Antibody Fv variants against homogentisate 1,2-dioxygenase

The target was a protein from Alphaproteobacteria annotated as homogentisate 1,2-dioxygenase, possibly a single domain of it. Its site comprised several strands and neighbouring loops, presenting histidines, hydrophobic side chains and basic residues.

Target sequence: MLLAALLLAQTAPCTAMDANLPAPLAGWTSSAPHPGLMLGHATTLDISGYAAMSRTDFTVTEAGMYGVALDQGGWIDVAPKGRASLTSVGHGHGPECSTIRKIVRFALKPGVYTLTLSKLTKAPRVMLIRDGG

Starting Fv: VH: QVQLVQSGAEVKKPGASVKVSCKGSGYTFTFGNIHWVRQAPGQRLEWIGEIVPVLRDTKYNQKFKGRVTLTVDISASTAYMELSSLRSEDTAVYYCARSLQKPYFDIWGQGTLVTVSS VL: DVVMTQSPLSLPVTPGEPASISCRSSQSLLYSDGESELNWYLQKPGQSPQLLIYGVSNRFSGVPDRFSGSGSGTDFTLKISRVEAEDVGVYYCMQDLSAPLTFGQGTKVEIK

Predicted structure:
Amino acid sequence: MLLAALLLAQTAPCTAMDANLPAPLAGWTSSAPHPGLMLGHATTLDISGYAAMSRTDFTVTEAGMYGVALDQGGWIDVAPKGRASLTSVGHGHGPECSTIRKIVRFALKPGVYTLTLSKLTKAPRVMLIRDGG
Amino acid sequence: QVQLVQSGAEVKKPGASVKVSCKGSGYTFTFGNIHWVRQAPGQRLEWIGEIVPVLRDTKYNQKFKGRVTLTVDISASTAYMELSSLRSEDTAVYYCARSLQKPYFDIWGQGTLVTVSS
Amino acid sequence: DVVMTQSPLSLPVTPGEPASISCRSSQSLLYSDGESELNWYLQKPGQSPQLLIYGVSNRFSGVPDRFSGSGSGTDFTLKISRVEAEDVGVYYCMQDLSAPLTFGQGTKVEIK
Repeated sequence: MLLAALLLAQTAPCTAMDANLPAPLAGWTSSAPHPGLMLGHATTLDISGYAAMSRTDFTVTEAGMYGVALDQGGWIDVAPKGRASLTSVGHGHGPECSTIRKIVRFALKPGVYTLTLSKLTKAPRVMLIRDGG
Repeated sequence: QVQLVQSGAEVKKPGASVKVSCKGSGYTFTFGNIHWVRQAPGQRLEWIGEIVPVLRDTKYNQKFKGRVTLTVDISASTAYMELSSLRSEDTAVYYCARSLQKPYFDIWGQGTLVTVSS
Repeated sequence: DVVMTQSPLSLPVTPGEPASISCRSSQSLLYSDGESELNWYLQKPGQSPQLLIYGVSNRFSGVPDRFSGSGSGTDFTLKISRVEAEDVGVYYCMQDLSAPLTFGQGTKVEIK
């Protein structure tokens, strides 16, 4: 009984990564059949090996709060196309027992944006989400 | 000129509550998270919790859960930390600090001394 | 909670000499992407803490190149190649891998 209590007091390792994601993040585990950034679906983007960077464009049709979920530490810049990067409005770690390492949030108006991921150590898995609201 | 400016020192009796304010200036207040950290005399820094102003999402150090409440007033560009059921051990300088994409703090407030004495 | 342990706790130095501060975590700060989540702050006398190093080895804007950070996993070091008078104060490491965010005890650097 004492040994069992000790084992219960220790946090067990995650038995299955990404198994119990909250509904807004459910698309993280889906297999998107097409390339590119699509709201609510994870994708793996190409990395520039020399610059440790990845860039892609995306379109926002509704004003709102958008999250960029990323599978590593890196740095996330979102800029209206041809303009300076926006300052993020919030950030946090991904859920416990997930491969989402962080989610960084931006307030976006309709328009075309460039997502720049930098300081990458591997090809990034990334997902654009819209916070409920 | 980006800065966080905190409310002045407070003296409280045990069992009371204190509410410390943290006003952002020189930047759009909804940018980033606001953290609260305290330092008792001669002691290490201790993280209390954080709030995402635009979402009002909070995360608390379990040590303080039930006694601390973090709030914001976006129209006043101000974050608040309220600590209740004060004890002498709560005597400390309380700091607010900002983080943008990772939870390291690039801007700190000047600190607010809270003294709890009988 | 991740416990952060610094050594030494007090470090008297002569200006112009190097200084080295150790920080050890109770569990690995290494994330699966190969990055460790360790930061350094300086609290000068009577001031708020200020960020020096983030992500183990990255100097924050305006921080002189005499400051450098290194390490991985559980063992980290801050070095000052030549201590200057304005470098006195208490140095703290902080892990940001998991909440609660936790700091070391601090290392007081002072001129002897």

All structures and binding outcomes described here were computational predictions, and none came from an assay. Numbering is sequential along each chain and follows no antibody scheme. Binder residues are marked heavy-chain or light-chain, and each candidate was made from the running best, initially the starting Fv.

The first candidate carried heavy-chain S99Y, replacing a CDR-H3 serine that packed against target H91 and hydrogen-bonded to it. The result was a large decline in predicted binding. The variant could not be placed reliably, but a tyrosine ring was plausibly too bulky for a space that suited a small hydroxyl side chain.

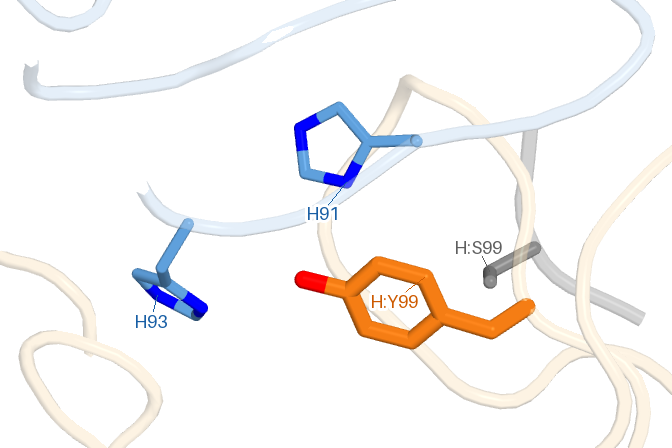
Heavy-chain S99Y near target H91 and H93, with the old side chain gray, the new one orange and target residues blue. Each close-up shows one of several predicted models, with close polar atoms joined by dashes; the description keeps to bonds found in a majority of the models.

Heavy-chain Q101N and P103G also altered CDR-H3. The glutamine lay against target W75, I76 and V104 and hydrogen-bonded to the I76 backbone, while the proline rested on target H91. This variant's predicted affinity sank below that of the running best. Its pose was uncertain; asparagine may have fallen short of the target backbone, or glycine may have loosened the loop.

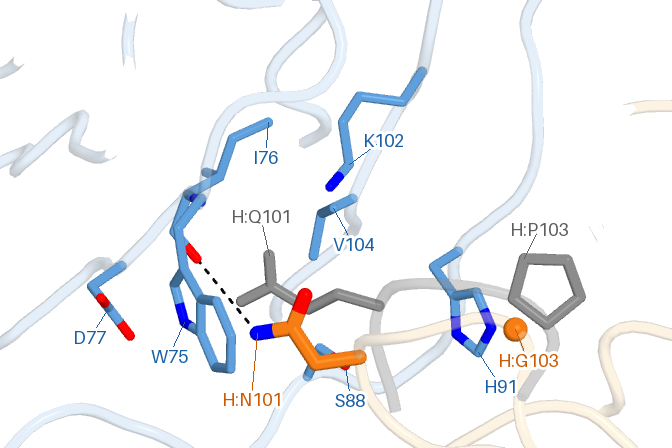
Heavy-chain Q101N and P103G with target W75, I76, H91 and V104.

Heavy-chain F31R and light-chain Y31D exchanged an aromatic ring for a charge in each chain's first CDR. The phenylalanine had covered target T87 and V89, and the tyrosine had leaned on target R101. The complex was predicted to be far looser than with the running best. No dependable geometry emerged, though lost ring packing at either position was a reasonable explanation.

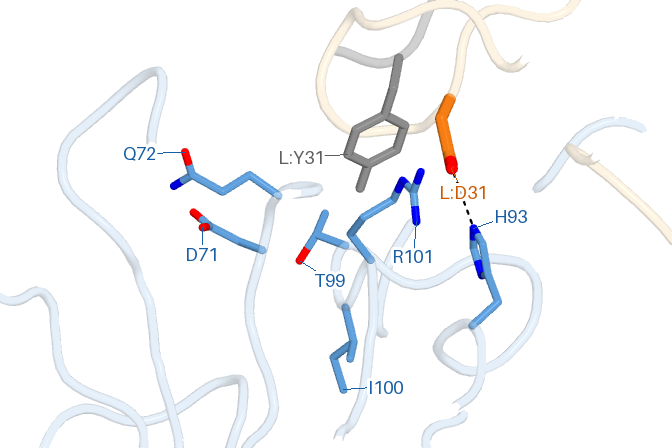
Light-chain Y31D near target H93, I100 and R101.

Light-chain D33K and D96L removed two aspartates. The first, in CDR-L1, touched target Q72 and hydrogen-bonded to G73 and T121; the second, in CDR-L3, bonded through its backbone to target H93. Modelled association was strongly disfavored relative to the running best. The new contacts were unresolved, but losing negative charge probably suited this basic site poorly.

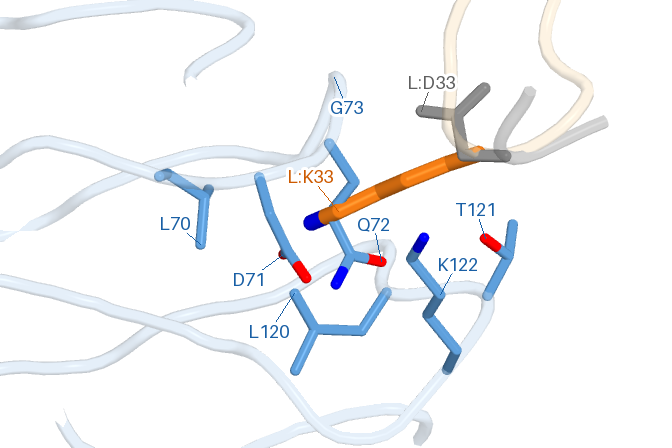
Light-chain D33K, superimposed on the earlier pose, with target Q72, G73, T121 and K122.

Heavy-chain V52W enlarged a CDR-H2 valine that grazed target V89, G90 and H91, and heavy-chain Q101F replaced the glutamine bonded to target I76. Introduced into the running best, they produced a large loss in computed binding. The model settled on no clear arrangement. Either ring could have crowded the interface, and a phenylalanine side chain cannot supply glutamine's hydrogen bond.

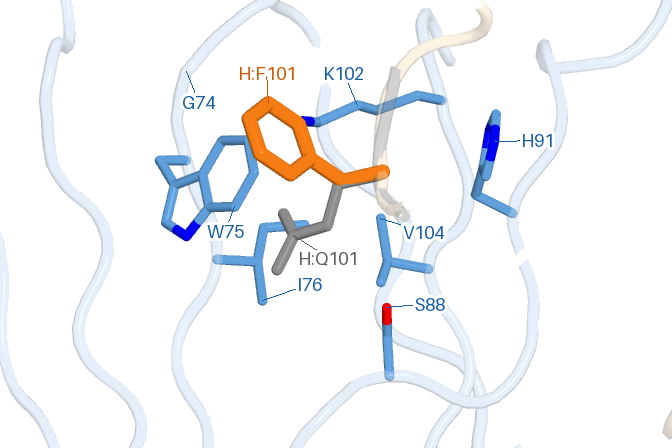
Heavy-chain Q101F, superimposed on the earlier pose, with target W75, I76 and V104.

Heavy-chain G32L and L55I were evaluated with light-chain Y54L. The CDR-H1 glycine shared a backbone hydrogen bond with target S88, the CDR-H2 leucine met target R105, and the framework tyrosine bonded to target K119. The resulting Fv was predicted to be a much looser binder. It had no reliable placement; disturbed backbone pairing at the glycine was one possible cause among the three edits.

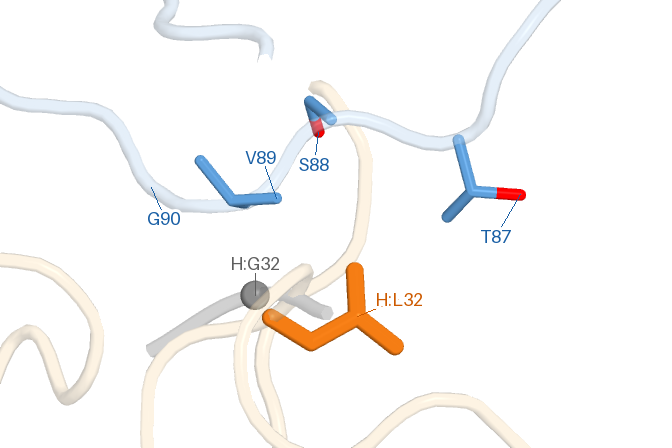
Heavy-chain G32L, superimposed on the earlier pose, beside target T87, S88 and V89.

Heavy-chain K102Q replaced a CDR-H3 lysine that rested on target G73. This edit improved predicted binding and was carried forward. The glutamine packed against target K102 and hydrogen-bonded to it, while heavy-chain P103 gained contact with target H93. Removing a positive charge beside a target lysine probably relieved repulsion.

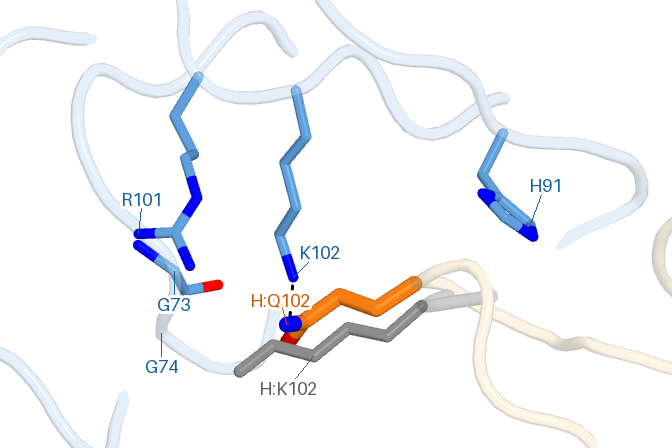
Heavy-chain K102Q with target G73, R101 and K102.

Heavy-chain L55F changed the leucine against target R105, and light-chain N58D changed a CDR-L2 asparagine with no lasting target contact. Computed affinity stayed about level with the running best, and the pair was not kept. The phenylalanine additionally reached target M65 and V89, while the aspartate found no partner. Broader packing thus brought no evident benefit in this combination.

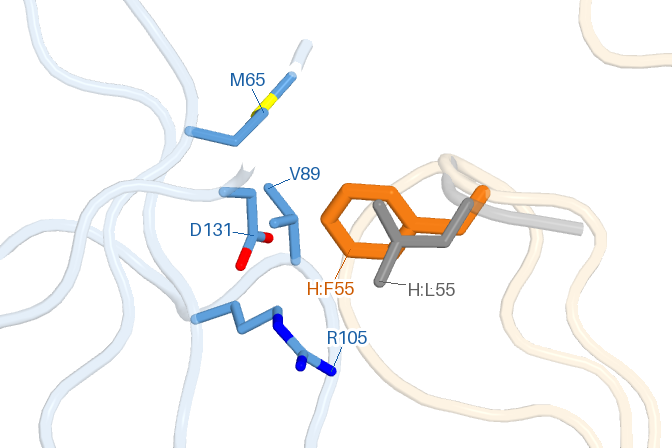
Heavy-chain L55F with target M65, V89 and R105.

Heavy-chain F31R and Q101N were next combined, altering the ring over target T87 and V89 and the glutamine against target W75, I76 and V104. The modelled complex was far looser than with the running best, and its geometry was uncertain. Both edits had now fared poorly with different partners, suggesting that the original residues mattered, although neither was tested alone.

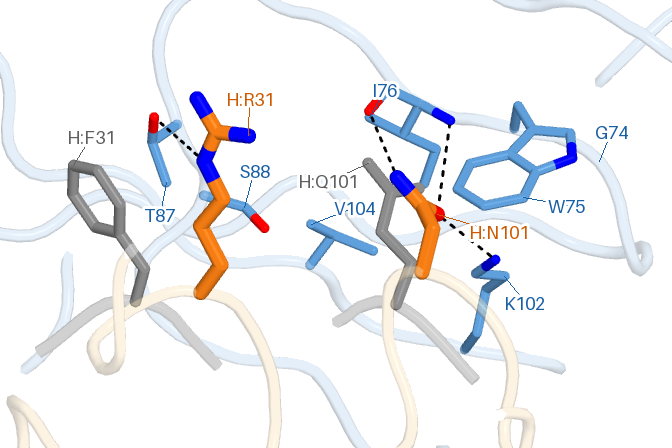
Heavy-chain Q101N and F31R with target W75, I76, T87 and V104.

Heavy-chain N33D altered a CDR-H1 asparagine that lay against target H91 and bonded to its backbone, and light-chain Y54W replaced the tyrosine near target K119. Predicted association was heavily disfavored relative to the running best. No trustworthy pose was obtained. Aspartate lacks asparagine's hydrogen-bond donor and tryptophan lacks tyrosine's hydroxyl, so either could have broken a polar contact.

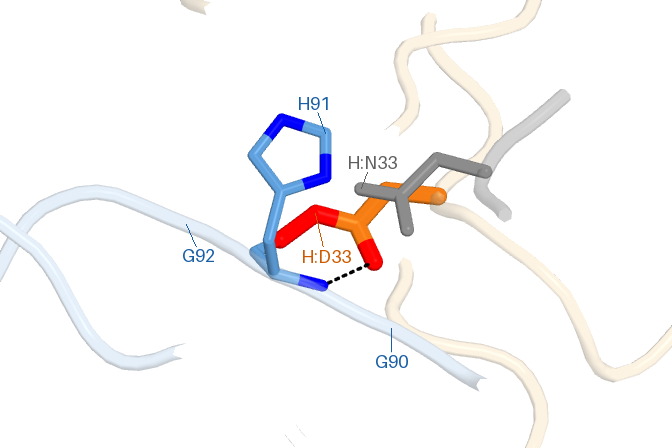
Heavy-chain N33D beside target G90, H91 and G92.

Heavy-chain L55F returned beside target R105, accompanied by heavy-chain D57E in CDR-H2 and light-chain A99Y in CDR-L3, two positions without persistent contacts. Together they produced a gain in predicted binding, and all were retained. The phenylalanine again covered target M65, V89 and R105, the glutamate formed a salt bridge with R105, and the tyrosine met target H93 as heavy-chain P103 left it. Because the phenylalanine had appeared in a neutral pair, the added reach of the glutamate or tyrosine seemed the likelier contributor.

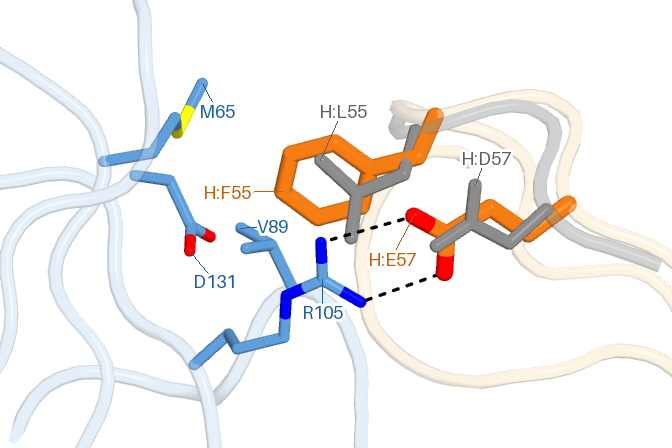
Heavy-chain L55F and D57E with target M65, V89 and R105.

Light-chain N58D, at the unengaged CDR-L2 position, was evaluated with light-chain L97N, whose CDR-L3 leucine bonded through its backbone to target H93. This Fv was predicted to bind more tightly and became the running best. The aspartate only brushed target K119, the asparagine only brushed target H93, and light-chain D33 lost its contacts with target Q72 and G73. These contacts did not explain the gain, though longer-range charge attraction may have helped.

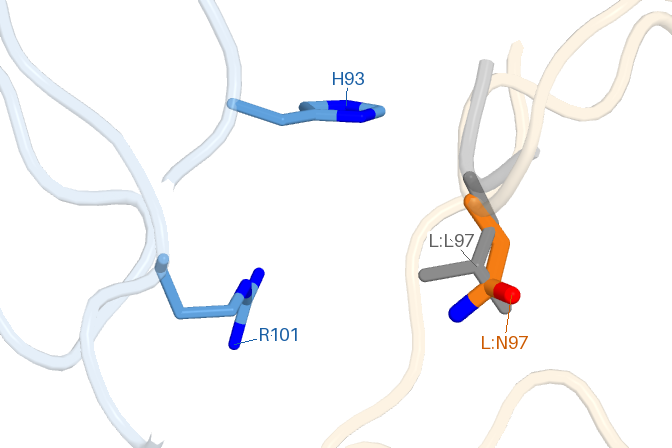
Light-chain L97N near target H93 and R101.

Heavy-chain E57N replaced the glutamate paired with target R105, and light-chain E35Y replaced a CDR-L1 glutamate against target T121. Predicted binding declined. The tyrosine spread over target G73, G74, K119 and T121 and bonded to the K119 backbone, but the asparagine held no contact. Losing the salt bridge and two negative charges probably outweighed the added packing.

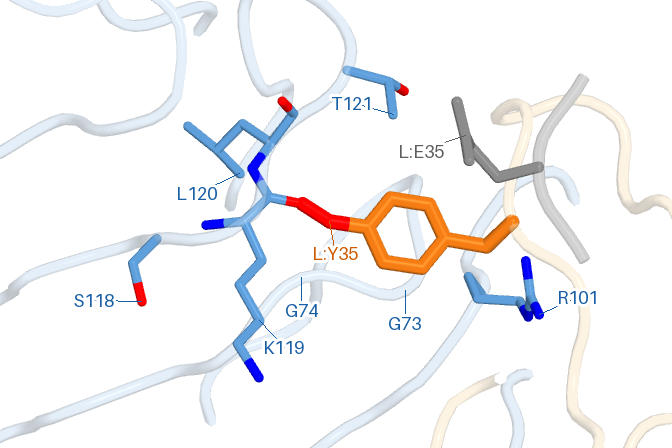
Light-chain E35Y with target G73, G74, K119 and T121, the old binder superimposed on the new pose.

Heavy-chain L100Q changed a CDR-H3 leucine that lay against target W75 and made a backbone hydrogen bond to target S88. Expected affinity remained about level with the running best, so leucine stayed. The glutamine made only glancing contacts, and heavy-chain Q102 disengaged from target G73 and K102. The contacts left this tolerance unexplained, but suggested that those interactions were not essential.

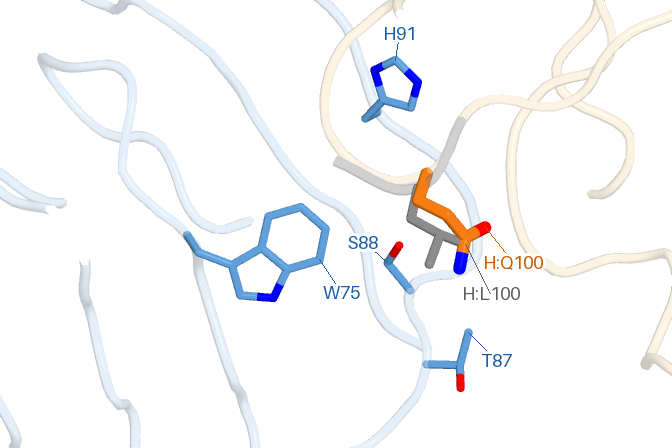
Heavy-chain L100Q with target W75, T87, S88 and H91.

Heavy-chain L100E changed the same leucine, while light-chain Y31D replaced the tyrosine against target R101. The complex was computed to be far looser than with the running best. Yet the glutamate kept the leucine's contacts and the aspartate formed a salt bridge with target R101, although heavy-chain Q102 again disengaged. Loss of the aromatic ring, or the cost of stripping water from a charge beside target W75, may have been responsible.

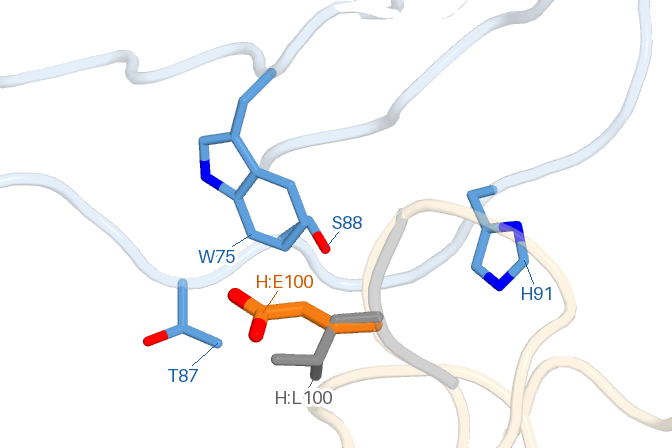
Heavy-chain L100E with target W75, T87, S88 and H91.

Heavy-chain V54I extended a CDR-H2 valine resting on target V89, and light-chain N97Y replaced the asparagine that skimmed target H93. Modelled association was favored over the running best, and both edits were kept. Isoleucine reached target M65 as well as V89, whereas the tyrosine still made little contact. Better filling of the hydrophobic patch was a plausible reason, although the edits were not separated.

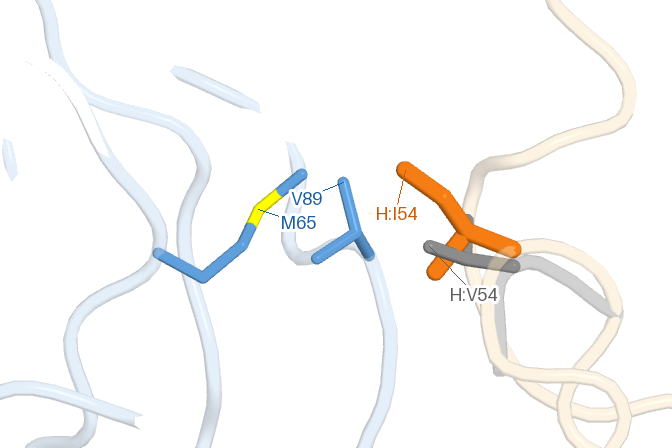
Heavy-chain V54I with target M65 and V89.

Heavy-chain I54W and Q102D came with light-chain S32F. The isoleucine had contacted target M65 and V89, the glutamine target G73 and K102, and the CDR-L1 serine, faintly, target M17 and T99. The set produced essentially no net change in predicted binding and was not adopted. Tryptophan added target A107, aspartate formed a salt bridge with target K102, and phenylalanine settled against target M17. Costs in fit or desolvation may have offset these contacts.

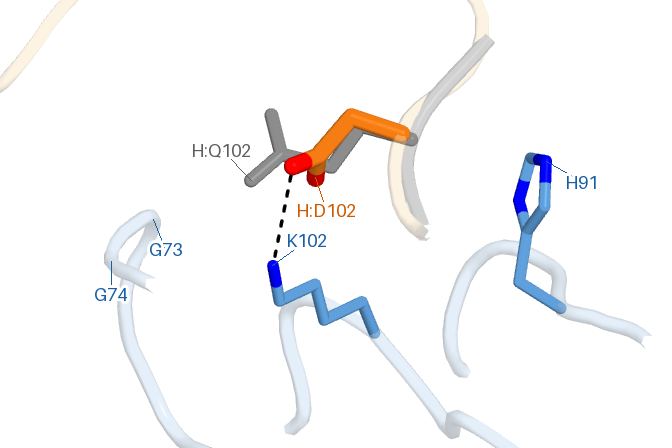
Heavy-chain Q102D with target G73, H91 and K102.

The overall best design carried heavy-chain V54I, L55F, D57E and K102Q with light-chain N58D, L97Y and A99Y. Its interface was modelled with confidence, and it was predicted to bind far better than the starting Fv.

Final Fv: VH: QVQLVQSGAEVKKPGASVKVSCKGSGYTFTFGNIHWVRQAPGQRLEWIGEIVPIFRETKYNQKFKGRVTLTVDISASTAYMELSSLRSEDTAVYYCARSLQQPYFDIWGQGTLVTVSS VL: DVVMTQSPLSLPVTPGEPASISCRSSQSLLYSDGESELNWYLQKPGQSPQLLIYGVSDRFSGVPDRFSGSGSGTDFTLKISRVEAEDVGVYYCMQDYSYPLTFGQGTKVEIK

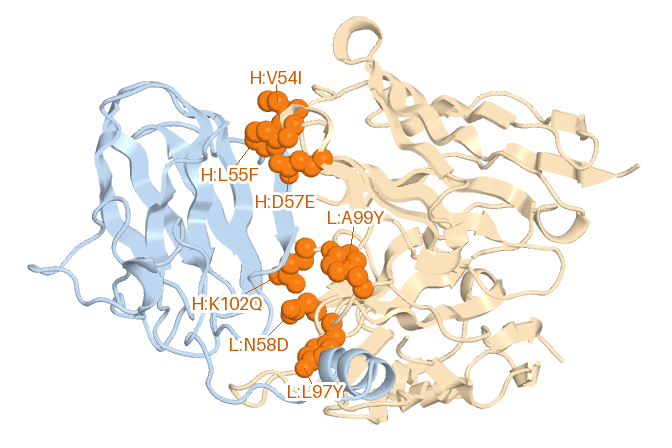
The final complex, with the target pale blue, the binder pale orange and side chains differing from the start as orange spheres.

Overall, the predictions favored a closely fitted core around target S88, H91 and I76, carried by small heavy-chain G32 and S99, the amides of heavy-chain N33 and Q101, and heavy-chain P103. Around it they favored hydrophobic heavy-chain F31, I54 and F55 at the patch containing target M65 and V89, with aromatic light-chain Y31 and Y99 against target R101 and H93, respectively. The basic residues appeared best matched by a neutral or acidic heavy-chain residue 102 beside target K102, heavy-chain E57 at target R105, and light-chain D33 and E37 at target R101. The predictions argued against bulk in the core, shortening heavy-chain Q101, trading contacting rings for charges, and removing acids that faced the basic surface, although most of that evidence came from combined edits.